Side-chain chemistry at a helical site on an acidobacterial zinc ribbon protein

A surface that mixes hydrophobic and charged groups poses a difficult problem, because a binder must cover the former without stripping water from the latter and leaving them unpaired. The site studied here, on a C4-type zinc ribbon domain-containing protein from an Acidobacteriota bacterium, was of this kind: largely helical, with leucines and methionines among acidic residues. All structures and binding outcomes were estimated by computation, and none was measured.

Target sequence: MNTQLEKILMLQDLDLMIHDMGDNDIADQEKKLGFAMNQLDALQTAREDLATEIDGELIQRYDKLSGRYKRVVVPVKNNVCLACFLKQPTQYSTGQMETVRTCESCSRILYLL

Starting minibinder: QDEEIERLKRLAENEPDPDRKYLLFRKLLKKFVEKISKAAGGSPASEREFAERIRSFLRELRRNYF

The 66-residue binder met the target through its second and third helices. Each variant was built on, and compared with, the best design so far, termed the reference. Throughout, substituted residues belong to the binder and their contact partners to the target.

The first variant carried Leu29→Phe and Val33→Ile in the second helix, where the original residues lay against the target's Met17 and Gln39, respectively. Predicted affinity increased relative to the starting design, and this variant became the reference. Phe29 kept Met17 and also reached Leu43, while Ile33 remained on Gln39. The larger nonpolar side chains probably filled the interface more completely, although their contributions could not be separated.

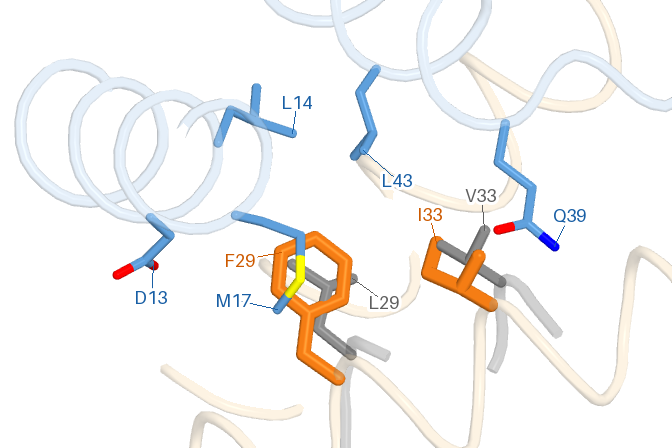
Leu29→Phe and Val33→Ile near target Met17, Gln39 and Leu43, with old side chains gray, new ones orange and target residues blue. Each close-up shows one of several predicted models, with close polar atoms joined by dashes; some don't hold up in repeat predictions, and the text doesn't count them.

The binder was next altered by Tyr22→His and Ala45→His. Tyr22, in the second helix, had rested on the target's Leu16 and Arg71; Ala45, in the third, had no consistent partner. The predicted grip was greatly loosened. No reliable pose emerged, so the contacts could not show which histidine was responsible.

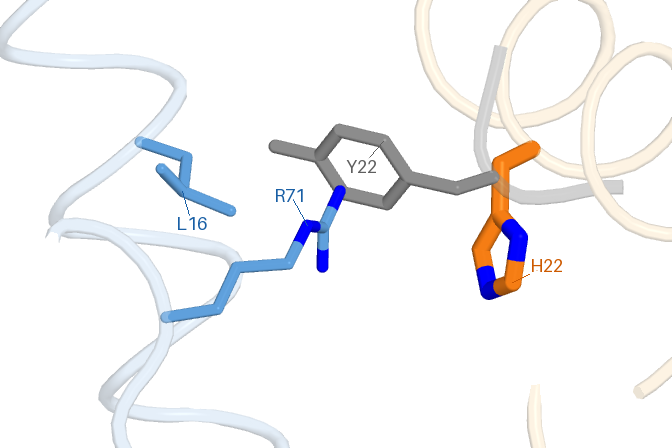
Tyr22→His beside target Leu16 and Arg71.

Phe25→Tyr added a hydroxyl to a second-helix ring that lay against the target's Asp13, and was accompanied by Ala45→Val. Here the pair sharply lowered computed binding, leaving the complex without a dependable arrangement. The hydroxyl may have been hard to accommodate, or the branched valine may have disturbed its helix.

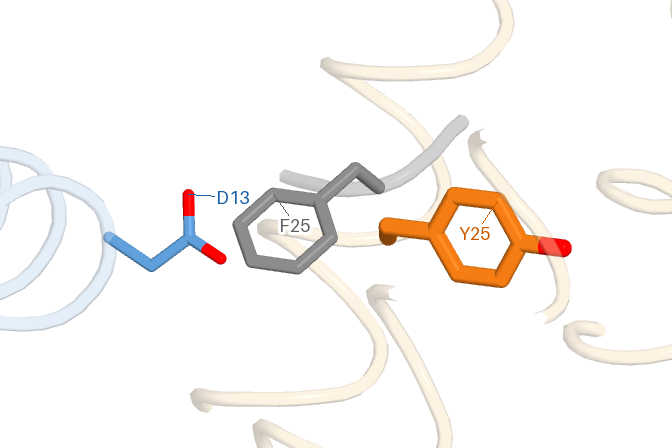
Phe25→Tyr beside target Asp13.

Another variant placed Lys30→Val and Ser37→Met in the second helix. Lys30 had touched the target's Met17, and Ser37 had hydrogen-bonded to Gln39. Predicted affinity decreased greatly relative to the reference. Val30 contacted Phe35 instead, Met37 only grazed Gln39, and the binder's Leu58 exchanged Met10 for Met17. The added hydrophobicity seemed to rearrange the packing without strengthening it.

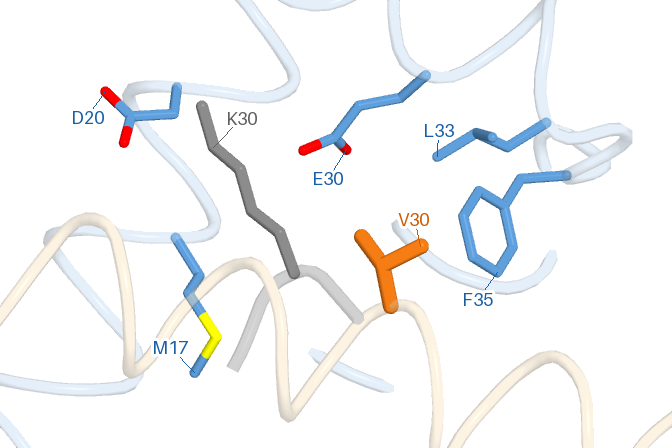
Lys30→Val among target Met17, Asp20 and Phe35.

The third helix was altered by Glu47→Gln and Arg48→Lys. Glu47 had lain against the target's Ala42 and like-charged Asp41 while hydrogen-bonding to Thr45, and Arg48 had formed a salt bridge with Asp49. The modelled grip was loosened. Gln47 retained only Asp41, and Lys48 found no regular partner. Although lysine preserved the charge, it may have lacked the reach and hydrogen-bonding geometry of arginine.

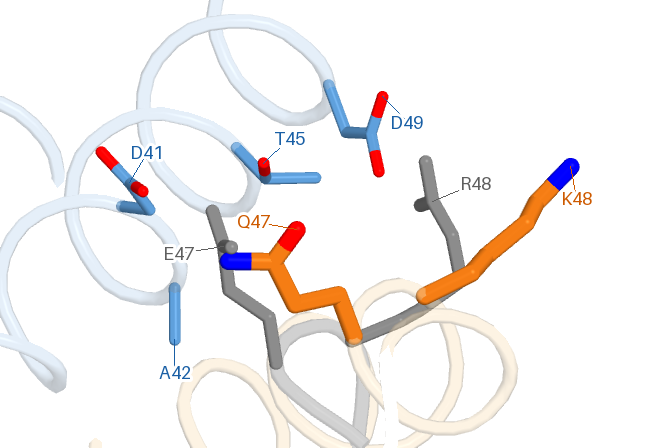
Glu47→Gln and Arg48→Lys near target Asp41, Ala42, Thr45 and Asp49.

Lys30→Phe and Arg63→Tyr introduced aromatic rings in place of the lysine on the target's Met17 and a third-helix arginine paired with Glu6. Together they lowered predicted binding substantially. Phe30 settled against the target's Glu30 and Phe35, whereas Tyr63 scarcely met Glu6. The new ring contacts apparently did not make up for the lost salt bridge.

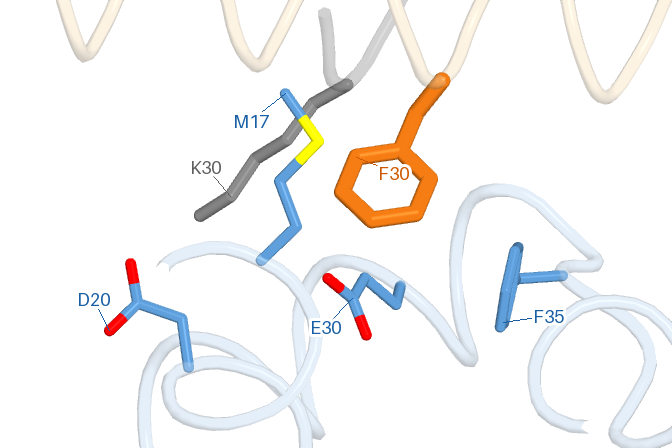
Lys30→Phe among target Met17, Glu30 and Phe35.

Ile33→Glu was then combined with Arg62→Lys. Ile33 had rested on the target's Gln39, while Arg62, in the third helix, had touched Leu9 and formed a salt bridge with Asp13. Computed affinity fell far below that of the reference, and the binder could not be placed with confidence. A carboxylate at a packing position could have been costly, as could the loss of arginine's broad charged head.

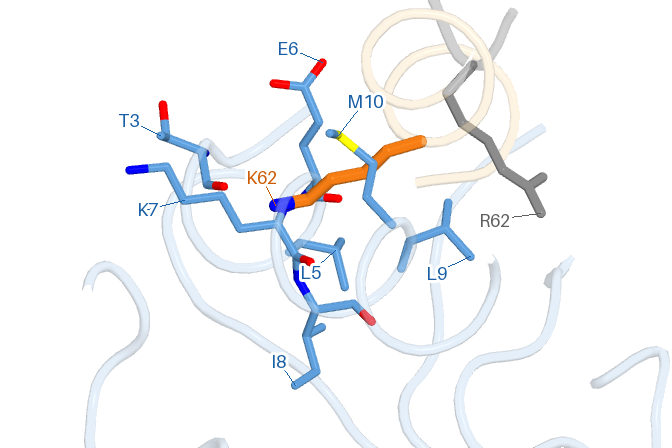
Arg62→Lys laid onto the reference pose, near target Glu6, Leu9 and Met10.

The binder was also altered by Arg26→His and Phe66→Leu. Arg26, in the second helix, had paired with the target's Asp20; the terminal Phe66 had made no lasting contact. The expected grip became much looser. His26 nevertheless hydrogen-bonded to Asp20 and touched Met17, and Leu66 remained uninvolved. These contacts did not explain so large a decline.

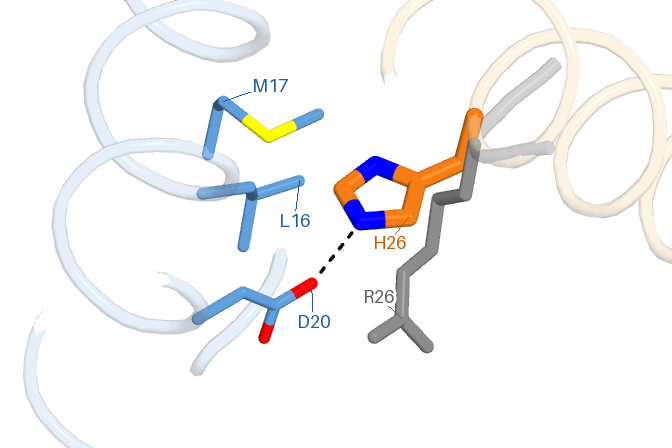
Arg26→His near target Leu16, Met17 and Asp20.

Phe25→Leu and Arg62→Asp changed two residues that met the target's Asp13, one by packing and the other through a salt bridge. This combination severely lowered predicted binding and yielded no trustworthy pose. Repulsion between the new aspartate and Asp13 was a plausible cause, although removal of the ring may have contributed.

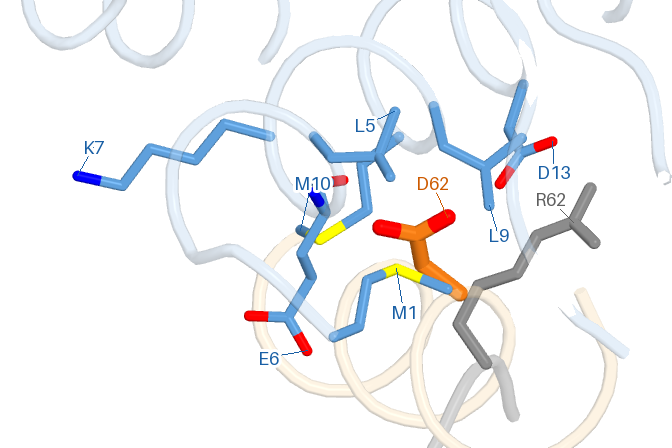
Arg62→Asp laid onto the reference pose, near target Glu6, Leu9 and Asp13.

A further variant carried Arg26→Gln and Ile33→Trp, replacing the partners of the target's Asp20 and Gln39. Modelled affinity decreased steeply relative to the reference. No convincing complex was obtained, so neither substitution could be singled out, though tryptophan may have been too bulky for the space that isoleucine had occupied.

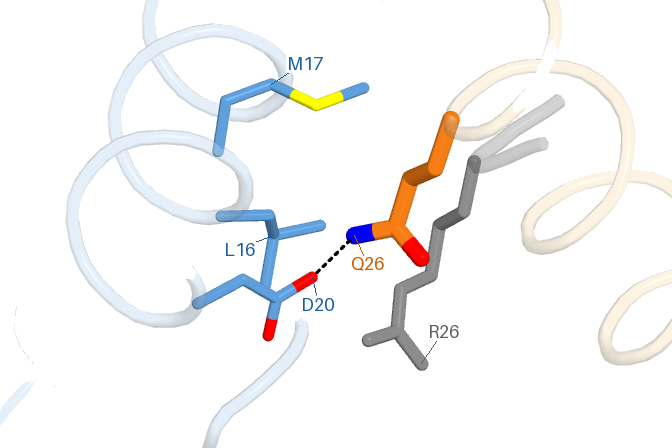
Arg26→Gln near target Leu16, Met17 and Asp20.

Ile33→Ser and Arg63→Ser shortened the side chains facing the target's Gln39 and Glu6. The predicted grip was thereby loosened considerably. Ser33 hardly reached Gln39, Ser63 had no stable contact, and the binder shifted, its Tyr22 gaining hydrogen bonds to Asp20 and the Leu16 backbone while its Glu47 lost Asp41 and Thr45. Weakening two distant points of support probably allowed this movement.

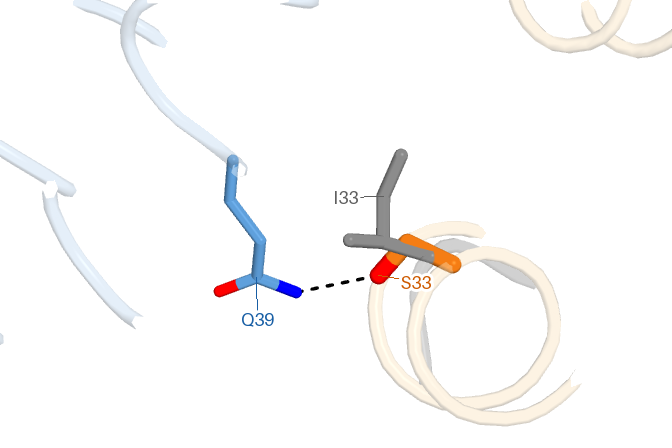
Ile33→Ser beside target Gln39, with the reference binder laid onto the new pose.

Phe29→Tyr was paired with Ala51→Met. Phe29 had covered the target's Met17 and Leu43, and Ala51, in the third helix, had sat against Thr45 and Ala46. Here computed binding was lowered drastically, and the pose became uncertain. Either a hydroxyl among hydrophobic groups or a long side chain where the helices approached closely could have accounted for this.

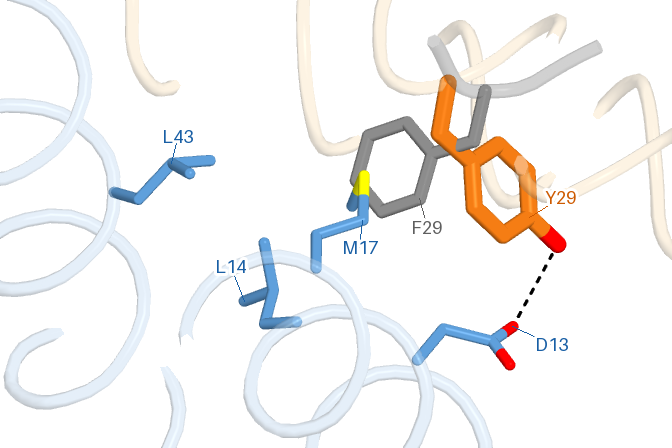
Phe29→Tyr among target Leu14, Met17 and Leu43.

The next variant contained Tyr22→Asp and Ile54→Lys. Tyr22 had contacted the target's Leu16 and Arg71, and Ile54, in the third helix, Ala42 and Leu43. Predicted affinity dropped far beneath that of the reference, with no credible binding geometry. Both substitutions put charges at packing positions, and burying lysine beside Leu43 would probably have been especially costly.

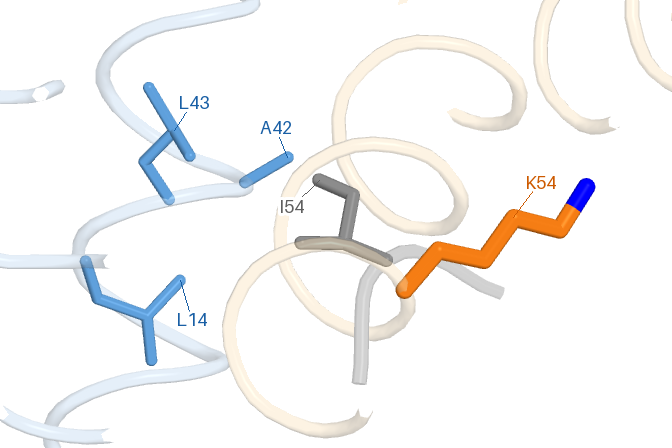
Ile54→Lys laid onto the reference pose, near target Leu14, Ala42 and Leu43.

The third helix was altered again by Phe50→Trp and Arg63→Met. In the reference, Phe50 lay on the target's Met37 and Arg63 paired with Glu6. The computed grip was loosened. Trp50 only brushed Ala42, and Met63 made little contact with Glu6. Tyrosine, serine and methionine at position 63 had now all accompanied declines, suggesting that the charge mattered, although none had been tested alone.

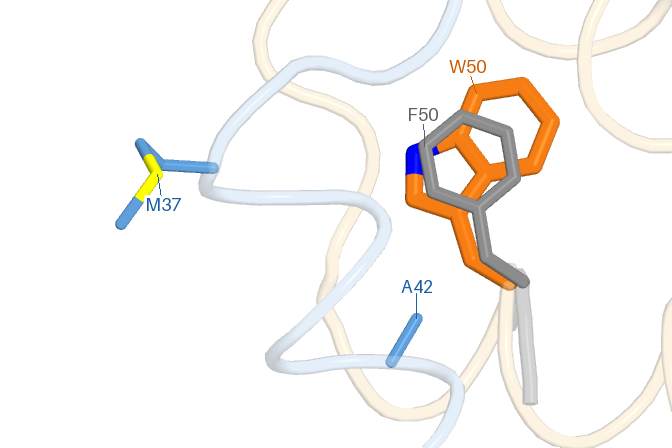
Phe50→Trp near target Met37 and Ala42.

Tyr22→His was revisited with Arg59→Leu. Tyr22 had touched the target's Leu16 and Arg71, while Arg59, in the third helix, had lain on Met10 without forming a salt bridge. Here the pair raised predicted binding, and both substitutions entered the reference. His22 kept only Arg71, and Leu59 packed against Glu6 as well as Met10. The binder's Phe50 gained Gln39, although its Ser37 lost the hydrogen bond there. Leucine plausibly suited the methionine better than an unpaired charge had. Since His22 was tolerated, the earlier decline with it now pointed toward Ala45→His.

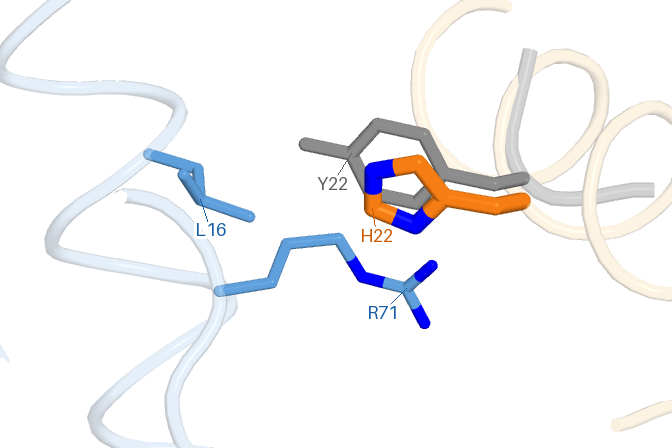
Tyr22→His beside target Leu16 and Arg71.

Arg26→Gln and Glu47→Gln were then brought together. In the current reference, Arg26 paired with the target's Asp20 and touched Leu16, hydrogen-bonding to its backbone, but lay near the like-charged Lys70. Glu47 still adjoined Asp41, Ala42 and Thr45. Predicted affinity increased relative to the reference, and both glutamines were carried forward. Gln26 only skimmed Leu16 and Met17, the binder's Lys30 took over the salt bridge to Asp20, and Gln47 hydrogen-bonded to Asp41. Relief of repulsion at both positions was the likely benefit. The earlier declines involving these glutamines may therefore have arisen from their companions, Ile33→Trp and Arg48→Lys, although the background had also changed.

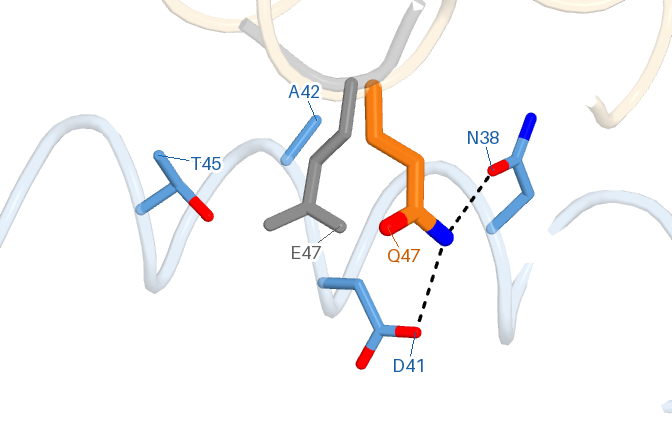
Glu47→Gln near target Asp41, Ala42 and Thr45.

The binder was altered by Ile54→Val and Arg55→His. Ile54 had packed against the target's Ala42 and Leu43, while its neighbor Arg55 had paired with Glu53 despite lying near Lys7. The modelled grip was greatly loosened. His55 touched Leu50 and hydrogen-bonded to the Ala46 backbone, but the salt bridge was gone. Val54 made only marginal contact with Leu14 and Leu43, and the binder's Phe29 lost Leu43. Poorer hydrophobic filling and the missing ion pair may both have contributed.

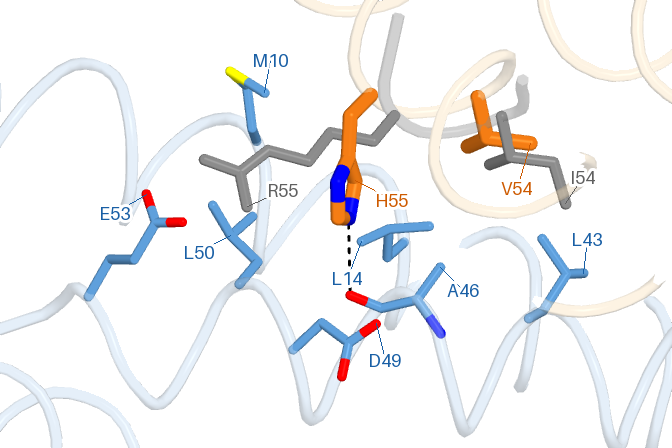
Ile54→Val and Arg55→His near target Leu43, Ala46, Leu50 and Glu53.

Phe29→Val was combined with Ala51→Val. Phe29 by then spanned the target's Leu14, Met17 and Leu43, and Ala51 still faced Thr45 and Ala46. These substitutions lowered predicted binding by a wide margin. Val29 reached only Met17, and Val51 kept alanine's partners. Elsewhere, the binder's Lys30 lost Asp20, and its Pro18 lost Leu82 and Leu113. The smaller residue at 29 probably left the hydrophobic patch underfilled, while the larger one at 51 may have crowded the helices.

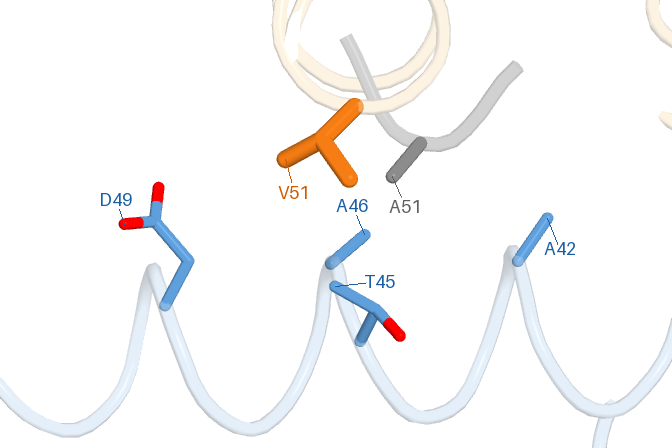
Ala51→Val near target Thr45 and Ala46.

The best design overall thus carried Tyr22→His, Arg26→Gln, Leu29→Phe, Val33→Ile, Glu47→Gln and Arg59→Leu. Its interface was modelled with confidence, and its predicted binding far exceeded that of the starting design.

Final sequence: QDEEIERLKRLAENEPDPDRKHLLFQKLFKKFIEKISKAAGGSPASQREFAERIRSFLLELRRNYF

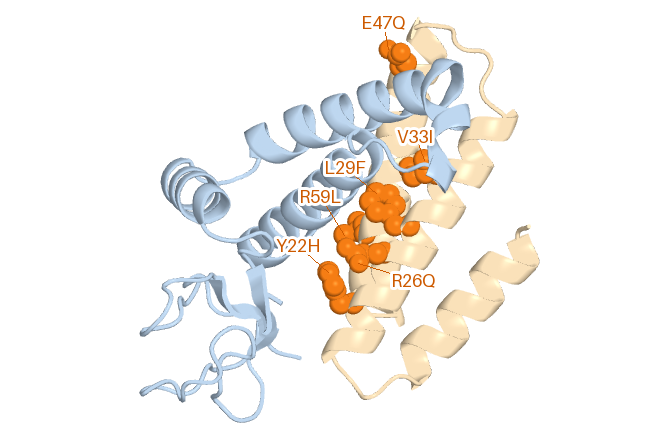
The final complex, with the target pale blue, the binder pale orange and side chains that differ from the start shown as orange spheres.

Because substitutions were made in pairs, preferences at individual positions remained inferences. The predictions favored a well-filled nonpolar center: the binder's Phe29, Ile54 and Leu58 over the target's Leu14, Met17 and Leu43, with Leu59 on Met10, Ile33 against Met21 and Gln39, and Phe25 beside Asp13. Small residues were preferred at binder positions 37, 45 and 51. At the edge, the binder's His22 met Arg71, and its Pro18 lay on Leu82 and Leu113.

Around this center, the predictions favored basic residues with acidic partners: the binder's Arg48, Arg55, Arg62 and Arg63 opposite the target's Asp49, Glu53, Asp13 and Glu6, and its Lys30 opposite Asp20. Neutral glutamines suited binder positions 26 and 47, where the original charges had faced like ones. The changes to avoid were charges or hydroxyls in the center, side chains that underfilled or crowded it, and replacement of the four paired arginines, even by lysine.